# Design review: a minibinder against an InsJ-like helix-turn-helix protein

Target, an insertion element IS150 protein InsJ-like helix-turn-helix domain-containing protein from Clostridia (possibly one domain of it): MAFKHKFTYEEKVKIVSEYIDGTYGFREICKRYDINQGSLKDWKRLYETFGWSGLKTGSKTTRYSKETKEAAVRDYLSHEFTFPEILKKYQIRSGTQLKKWIKLCSSLVL

Starting binder, 67 residues: PRSLYLLLMSDDPNISIRTRVRLYRLTIRRMRRNGFSRGEIFDVQDEYYDMLDENGILDDFDRAYAQ

Here is the predicted structure of the unmutated complex.
């Protein structure tokens, strides 16, 4: 089993730029740079949500308001929005954060 | 339904320190009862202490919690 290359911020910017510019299609980008499709989808979402700085690895954890957490969980439970759409709508950096909130809110009801 | 977790994490200045201690103890107890891992509980504790510190009430909380 081969280990995958870890991409630097500058590499992510270049790759996403080439995709946005229309130089290569989505699958061709993944093949050209040996990127799994999930990663490129995440980078595109982060760019669309936060701009170029959203692609920096190890970004400080953002504190989210109670209202944001509640609204995100409510939208998830409504089944009207996909998981990525919720992350973008509420500017949530990590799907892990949203999964945490869903579990906590569902398990700890007053 | 109202969430204990969301209530715990509220930065509402009208919530007294004594109420915050009660909510914290209740939240941790229920997390243990509901089978949350030690790592999951630590994550919530860490997040909570960060919120207390950001709002300048960590020292007040620690004093009340110790008693």
């Amino acid at each position: 089993m081969a280990f995958k290359h870890k991409f630097t911020y500058e590499e992510k910017v270049k790759i996403v730029s080439e995709y946005i510019d229309g130089t290569y299609g989505f699958r061709e980008i993944c093949k050209r740079y040996d990127i799994n499709q999930g990663s490129l989808k995440d980078w595109k979402r982060l760019y669309e949500t936060f701009g170029w700085s959203g692609l920096k690895t190890g970004s400080k954890t953002t504190r989210y308001s109670k209202e944001t957490k509640e609204a995100a969980v409510r939208d998830y439970l409504s089944h009207e929005f996909t998981f990525p759409e919720i992350l973008k709508k509420y500017q949530i950096r990590s799907g892990t954060q949203l999964k945490k909130w869903i579990k906590l809110c569902s398990s700890l009801v007053l | 339904p109202r969430s204990l977790y969301l209530l715990l994490m509220s930065d509402d200045p009208n919530i007294s320190i004594r109420t915050r201690v009660r909510l914290y103890r209740l939240t941790i107890r229920r997390m243990r009862r509901n089978g949350f891992s030690r790592g999951e509980i630590f994550d919530v504790q860490d997040e909570y202490y960060d919120m207390l510190d950001e709002n300048g009430i960590l020292d007040d909380f620690d004093r009340a919690y110790a008693q």

The starting binder covers a hydrophobic patch near the target's C-terminus, formed by Trp101, Leu104, Cys105, Leu108 and Leu110. Around it lie the target's positively charged Arg63, Lys66, Lys69, Lys100 and Lys103, most of them paired with acidic binder side chains.

Every structure here, and every gain, loss or neutral result, is computed rather than measured. Each step alters the parent, meaning the best design so far, and all substitutions are in the binder.

## 1. Ser10 and Glu54

When aspartate is modeled in place of both Ser10 and Glu54, the complex is stabilized. Binder Ser10 only grazes target Lys66, whereas Asp10 lies against it and forms a salt bridge. Position 54 keeps its packing and salt bridge with target Arg63 despite the shorter side chain. The new charge pair is a plausible cause, though neither substitution is tested alone. Both carry forward.

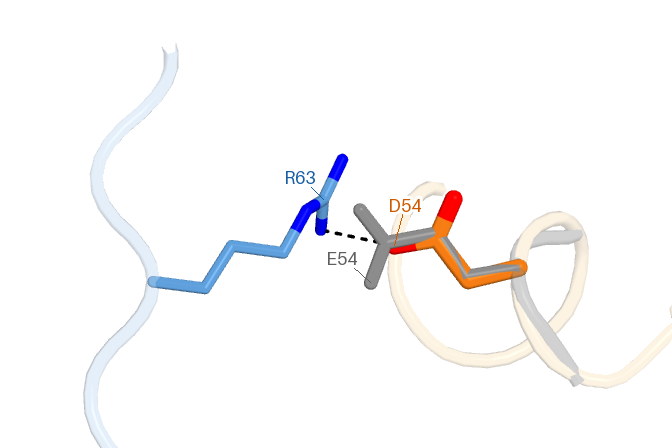
Aspartate in place of Glu54 beside target Arg63, with the old side chain gray, the new one orange and the target residue blue. Each close-up shows one of several predicted models, with close polar atoms joined by dashes; a bond that most other predictions lack is treated as absent in the text.

## 2. Arg2, Ile28 and Asp62

With glutamate in place of Arg2, arginine in place of Ile28 and leucine in place of Asp62, the target is predicted to be engaged better than by the parent. Position 2 keeps its packing and backbone hydrogen bond with target Leu110, and the other two have no lasting target contact before or after. The contacts do not explain the gain. All three substitutions are kept.

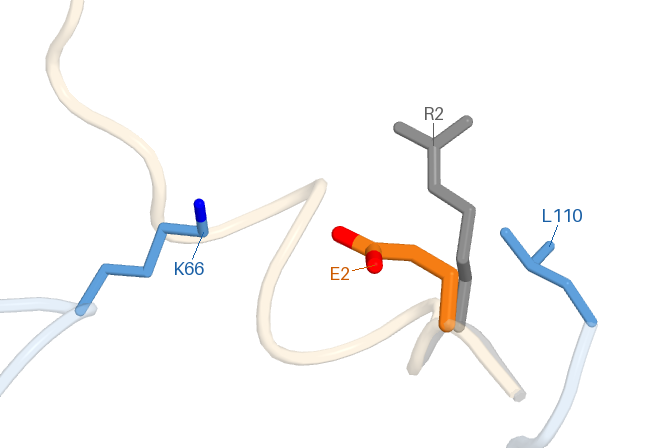
Glutamate in place of Arg2, with target Lys66 and Leu110.

## 3. Glu2, Met31 and Glu47

Relative to the parent, valine in place of Glu2, tyrosine in place of Met31 and glutamine in place of Glu47 greatly weaken the predicted association. The variant cannot be placed reliably on the target. In the parent, Met31 rests on target Leu104 and Leu108, while Glu47 bridges target Lys69 and Lys100. Tyrosine may crowd the leucines, and neutral glutamine cannot form salt bridges; valine should still permit the backbone bond to target Leu110. The parent stays.

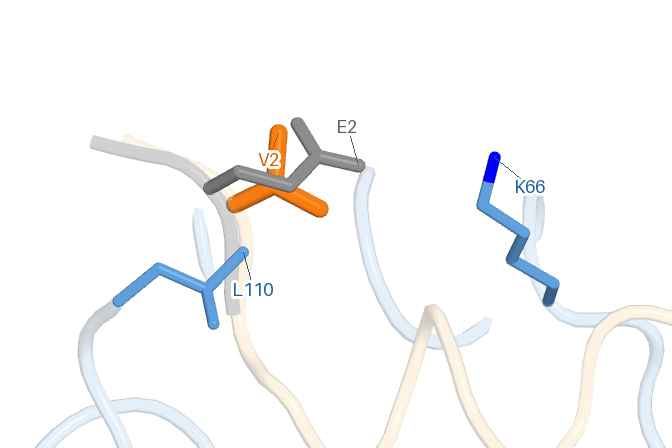
Valine in place of Glu2, overlaid on the parent's pose, with target Lys66 and Leu110.

## 4. Glu2 and Met9

With phenylalanine in place of Glu2 and glutamate in place of Met9, the binder is expected to bind about as before. Position 2 again holds target Leu110, consistent with a contact made largely through the backbone. Binder Met9 only brushes target Lys66 and Lys69, while Glu9 forms a salt bridge with the latter.

Binder Arg30 also gains packing on target Leu108, but losses may offset these gains: binder Leu6, Asn34 and Met51 give up contacts with target Lys69, Ser107 and Arg63, respectively. Neither substitution is kept.

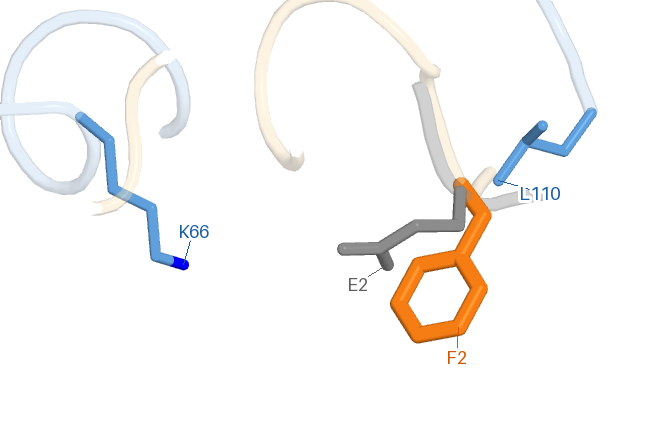
Phenylalanine in place of Glu2, with target Lys66 and Leu110.

## 5. Arg30, Asp46 and Asp53

Glutamate in place of Arg30, serine in place of Asp46 and glutamate in place of Asp53 are predicted to make a tighter binder. Position 30 trades a hydrogen bond to the backbone of target Val109 for a glancing contact with target Leu108. Binder Asn34 now packs against that leucine and loses its bond to the backbone of target Ser107. Positions 46 and 53 stay without stable contacts, and the source of the gain is unclear. This variant becomes the parent.

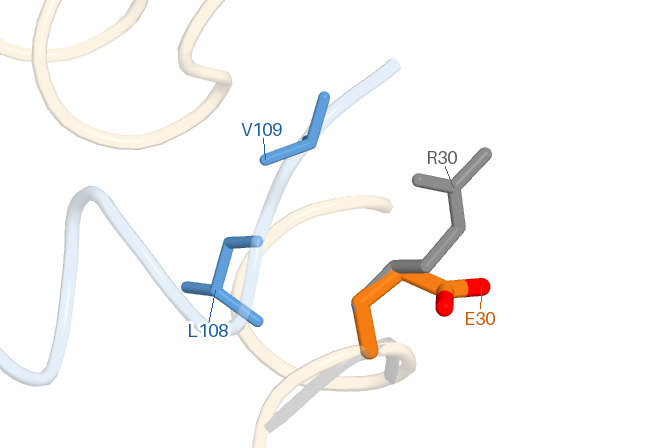
Glutamate in place of Arg30, with target Leu108 and Val109.

## 6. Tyr49

The computed effect on affinity of lysine in place of Tyr49 is beneficial. The tyrosine has no settled partner, but the lysine lies along target Phe50 and Gly54 and hydrogen-bonds to the backbone of target Lys56. Lysine probably suits this spot because its flexible hydrocarbon stem can pack while its amine reaches a carbonyl. Elsewhere, binder Leu7 meets target Leu110, and binder Tyr24 gains packing on target Phe50 and a bond to the backbone of target Thr49. Lys49 carries forward.

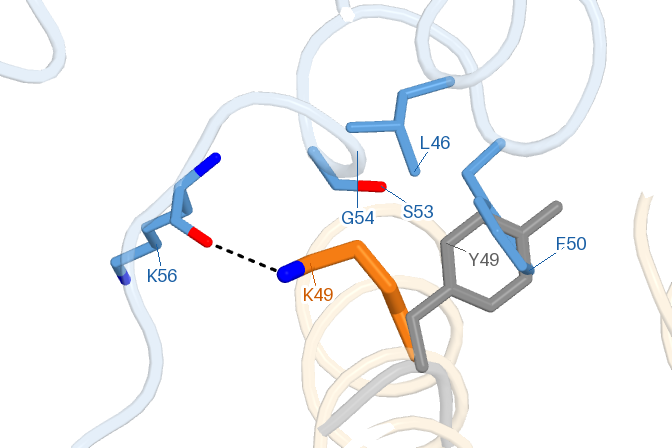
Lysine in place of Tyr49, the old binder overlaid on the new pose, with target Leu46, Phe50, Ser53, Gly54 and Lys56.

## 7. Val44

When tryptophan is modeled in place of Val44, the complex is strongly destabilized, and no dependable binding arrangement emerges. Binder Val44 sits against target Leu104, which binder Tyr5, Met31 and Phe36 also surround. The likely explanation is that an indole ring cannot fit the space a valine fills. The substitution is dropped.

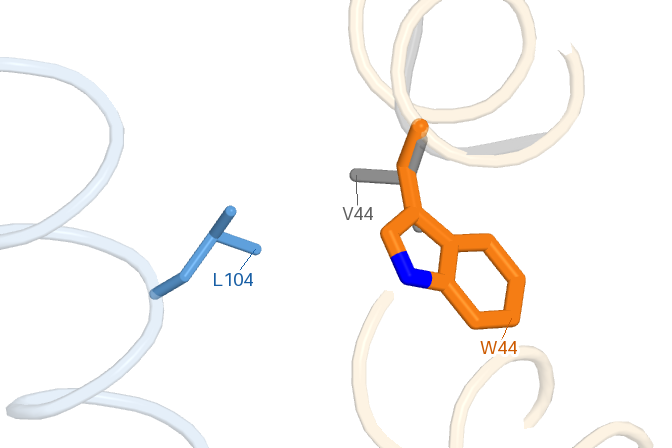
Tryptophan in place of Val44, overlaid on the parent's pose, with target Leu104.

## 8. Phe61

With aspartate in place of Phe61, predicted engagement of the target is worse than the parent's. The phenyl ring lies against target Thr49 and Phe50, whereas aspartate finds no lasting contact. Binder Tyr24 loses the same two partners, and binder Phe36 leaves target Leu108. A short, charged side chain seems a poor match for this partly aromatic surface. Phe61 stays.

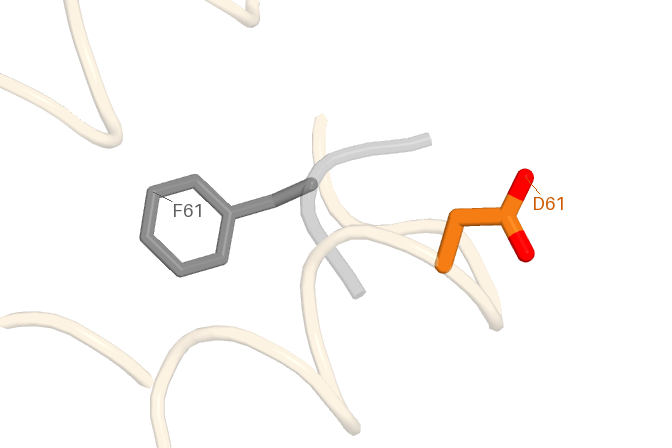
Aspartate in place of Phe61, the old binder overlaid on the new pose, with no target residue near enough to draw.

## 9. Leu6, Asp10 and Phe42

Relative to the parent, aspartate in place of Leu6, serine in place of Asp10 and leucine in place of Phe42 sharply weaken the modeled association, leaving the binder's placement uncertain. The parent's Leu6 touches target Lys66, Glu70 and Cys105, so aspartate would remove hydrophobic packing and bring like charges together. Serine gives up the salt bridge to target Lys66. Leucine may not cover what Phe42 does: target Tyr9, Trp52, Ser53 and Lys56. Any of the three could contribute, and none is kept.

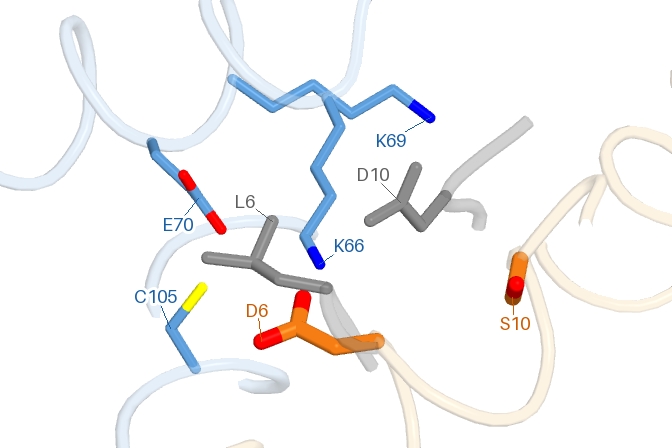
Aspartate in place of Leu6 and serine in place of Asp10, with target Lys66, Lys69, Glu70 and Cys105.

## 10. Ser46, Lys49 and Asp54

With aspartate in place of Ser46, tyrosine in place of Lys49 and glutamate in place of Asp54, the binder is expected to bind less avidly. Position 49 loses target Phe50, Gly54 and Lys56, and position 46 its faint contact with target Ser53 and Lys56. Position 54 still pairs with target Arg63. Binder Tyr24 and Phe42 also shed contacts, though binder Met31 gains target Leu108. Given step 6, losing the lysine is the likeliest cause. The parent is unchanged.

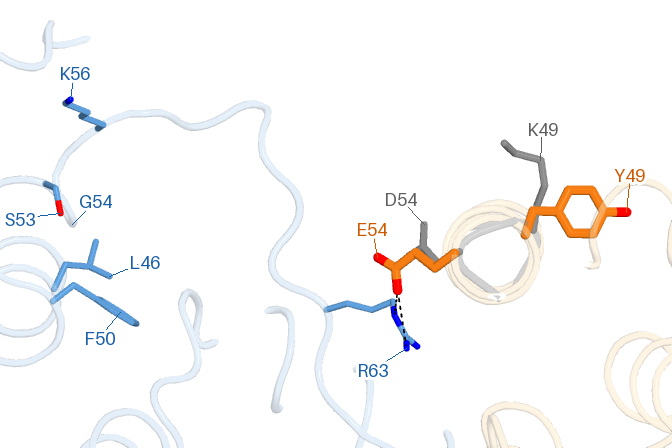
Tyrosine in place of Lys49 and glutamate in place of Asp54, with target Leu46, Phe50, Ser53, Gly54, Lys56 and Arg63.

## 11. Asp10, Glu47 and Asp54

Glutamate in place of both Asp10 and Asp54, with lysine in place of Glu47, is predicted to make a far looser binder, with no well-defined complex. The acids facing target Lys66 and Arg63 lengthen but keep their charge. Position 47 turns positive beside target Lys69 and Lys100, making repulsion the leading suspect, although this step does not isolate it. All three are discarded.

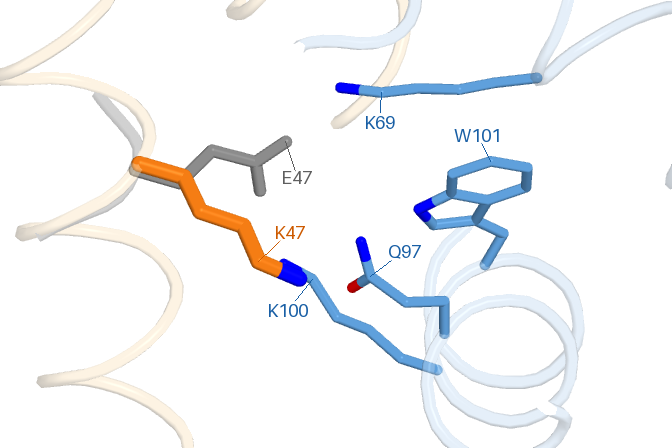
Lysine in place of Glu47, overlaid on the parent's pose, with target Lys69, Gln97, Lys100 and Trp101.

## 12. Glu47 and Leu58

The computed effect on affinity of tyrosine in place of Glu47 and isoleucine in place of Leu58 is severely detrimental. No trustworthy pose results. Tyrosine cannot replace the salt bridges to target Lys69 and Lys100, and isoleucine, branching closer to the backbone, may disturb packing on target Leu46 and Phe50. The two effects cannot be separated, and the parent stays.

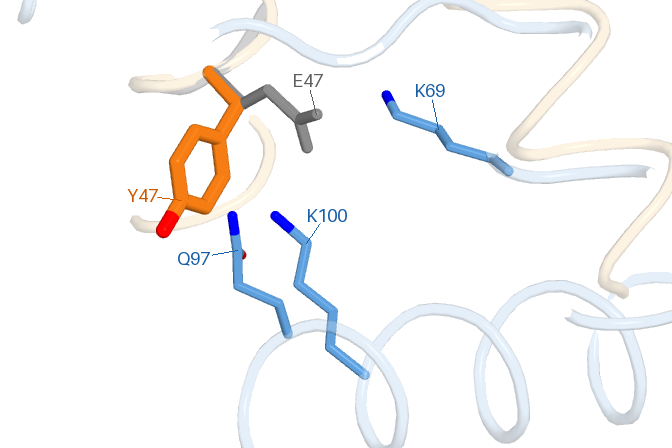
Tyrosine in place of Glu47, overlaid on the parent's pose, with target Lys69, Gln97 and Lys100.

## 13. Leu4, Asp43 and Leu58

When proline is modeled in place of Leu4, glutamate in place of Asp43 and phenylalanine in place of Leu58, the complex is greatly destabilized. Proline packs against target Leu108, Val109 and Leu110, but it has no amide hydrogen, and position 4's backbone bond to Leu108 disappears. Binder Ser3 bonds to that backbone instead.

Binder Glu43 lacks the aspartate's salt bridge to target Lys100, and position 58 loses target Leu46 and Phe50. Binder Tyr24 and Phe42 lose packing too. The damage appears spread across the interface, and nothing carries forward.

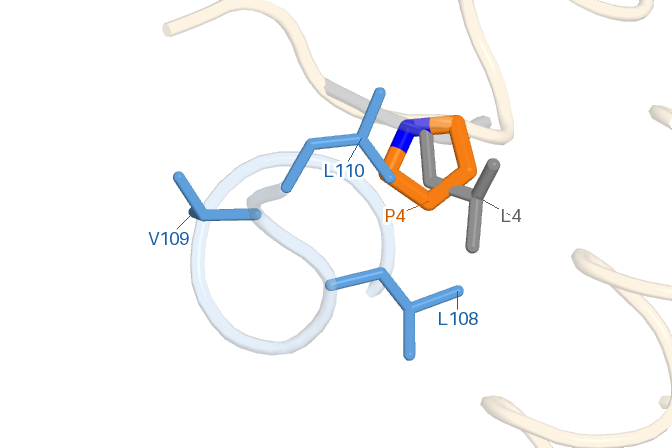
Proline in place of Leu4, with target Leu108, Val109 and Leu110.

## 14. Leu26, Asp60 and Tyr65

With methionine in place of Leu26, glutamate in place of Asp60 and leucine in place of Tyr65, the target is predicted to be engaged better than by the parent. Position 26 still only skims target Leu110, position 60 still has no partner, and position 65 loses target Thr49.

The binder shifts, bringing its Met31 onto target Leu108 and its Asp50 onto target Arg63. Its Tyr24 leaves target Thr49 and Phe50, and its Phe42 leaves target Tyr9. The gain may come from this repositioning, with no single substitution clearly responsible. All three are kept.

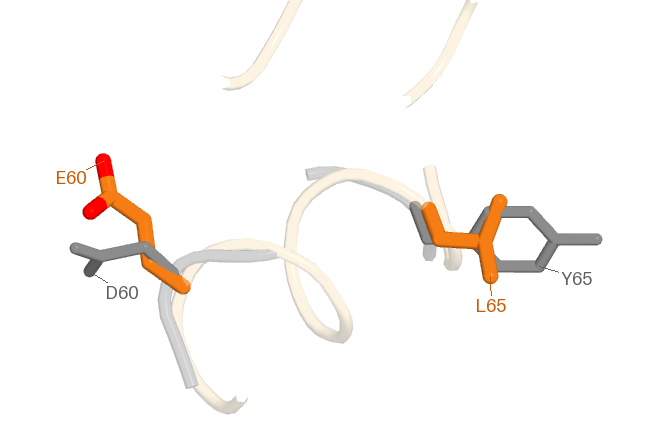
Leucine in place of Tyr65 and glutamate in place of Asp60, the old binder overlaid on the new pose, with no target residue near enough to draw.

## 15. Tyr5, Leu6 and Asp50

Relative to the parent, arginine in place of Tyr5, valine in place of Leu6 and leucine in place of Asp50 greatly weaken the predicted association, and the binding geometry is unresolved. The parent's Tyr5 hydrogen-bonds to target Lys69 and rests on target Trp101 and Leu104; arginine would remove the ring and put a positive charge by the lysine. Valine may fall short of target Lys69, Glu70 and Cys105, while leucine removes an acid beside target Arg63. Their separate costs are unknown, and the parent stays.

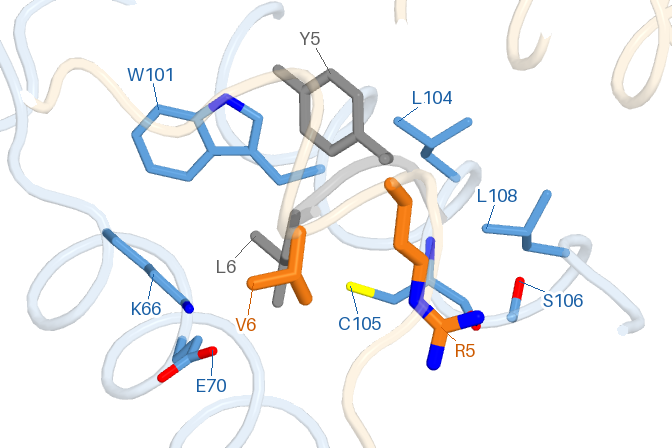
Arginine in place of Tyr5 and valine in place of Leu6, with target Lys66, Glu70, Trp101, Leu104, Cys105, Ser106 and Leu108.

## 16. Met51

With glycine in place of Met51, the binder is expected to bind much as before. Either residue makes only marginal contact with target Arg63, suggesting that the methionine adds little to the interface. Binder Asp50 stops packing on that arginine at no evident cost. Met51 is retained.

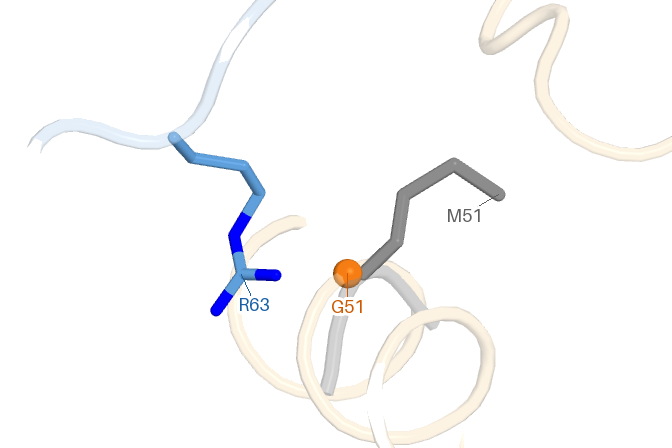
Glycine in place of Met51, with target Arg63.

## 17. Glu47

Lysine in place of Glu47 is predicted to make a much looser binder, one that cannot be positioned with any certainty. Here the charge reversal from step 11 stands alone and is enough to cause a large loss. Neutral glutamine and tyrosine also fare badly at this position, albeit alongside other substitutions, so losing the salt bridges to target Lys69 and Lys100 probably matters in addition to repulsion. Glu47 stays.

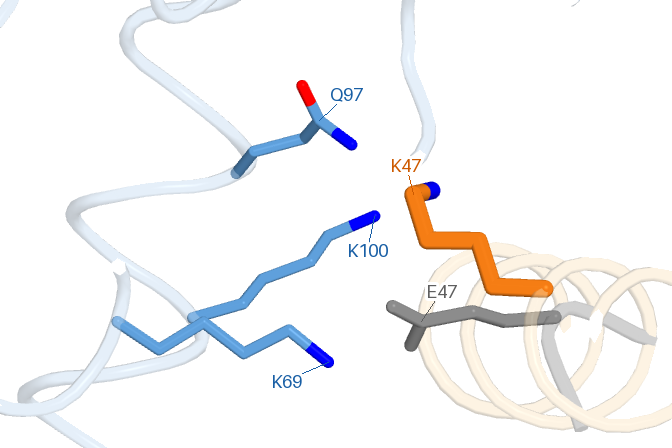
Lysine in place of Glu47, with target Lys69, Gln97 and Lys100.

## 18. Leu4, Phe36 and Asp50

The computed effect on affinity of phenylalanine in place of Leu4, lysine in place of Phe36 and glutamine in place of Asp50 is strongly detrimental. No reliable complex emerges. Phenylalanine may be too bulky against target Leu108 and Leu110. Lysine removes the ring covering target Lys103, Leu104 and Ser107 and adds positive charge beside the first, while glutamine removes a negative charge near target Arg63. Any of these may contribute, and none is kept.

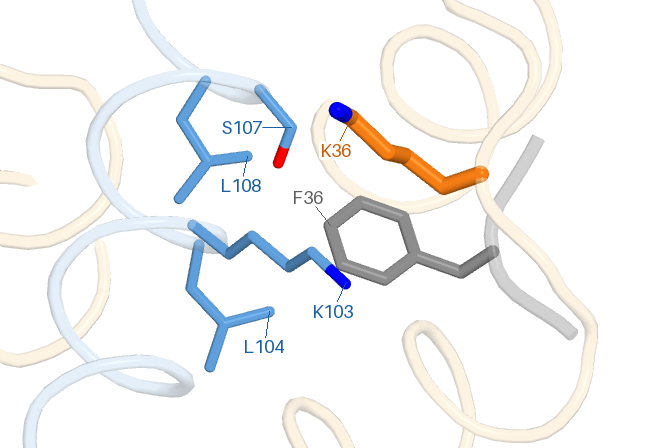
Lysine in place of Phe36, with target Lys103, Leu104, Ser107 and Leu108.

## The resulting design

The best design is that of step 14, which also carries the substitutions of steps 1, 2, 5 and 6. It is predicted to bind far better than the starting design, and its interface is modeled with confidence.

Final binder: PESLYLLLMDDDPNISIRTRVRLYRMTRREMRRNGFSRGEIFDVQSEYKDMLEDNGILDEFLRALAQ

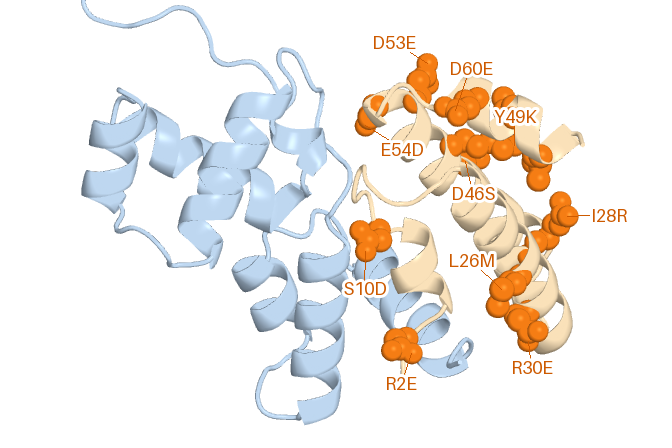
The final complex, with the target pale blue, the binder pale orange and side chains that differ from the start as orange spheres.

## What this target wants from a binder

The predictions favor a closely fitted hydrophobic center. Binder Tyr5, Met31, Phe36 and a compact Val44 surround target Leu104, and binder Leu6 covers target Cys105. Binder positions 2 and 4 hold target Leu110 and Leu108 through backbone hydrogen bonds. Position 2 keeps its bond with very different side chains, while proline at 4 loses it.

Around that center, they favor acids facing the target's basic residues. Binder Glu47, between target Lys69 and Lys100, has the strongest support. Binder Asp10, Glu40, Asp43 and Asp54 pair with target Lys66, Lys103, Lys100 and Arg63, respectively, though none is tested alone. Single substitutions also favor lysine over tyrosine at 49 and phenylalanine over aspartate at 61. Both contact target Phe50 in the earlier pose, but neither is among the final design's main contacts.

The predictions argue against lysine at 47, tryptophan at 44 and aspartate at 61. Less directly, they disfavor neutral residues at 47 and charged ones at 5, 6 or 36. Several gains come with changes at or beyond the edge of the interface, which looks like the safer place to explore.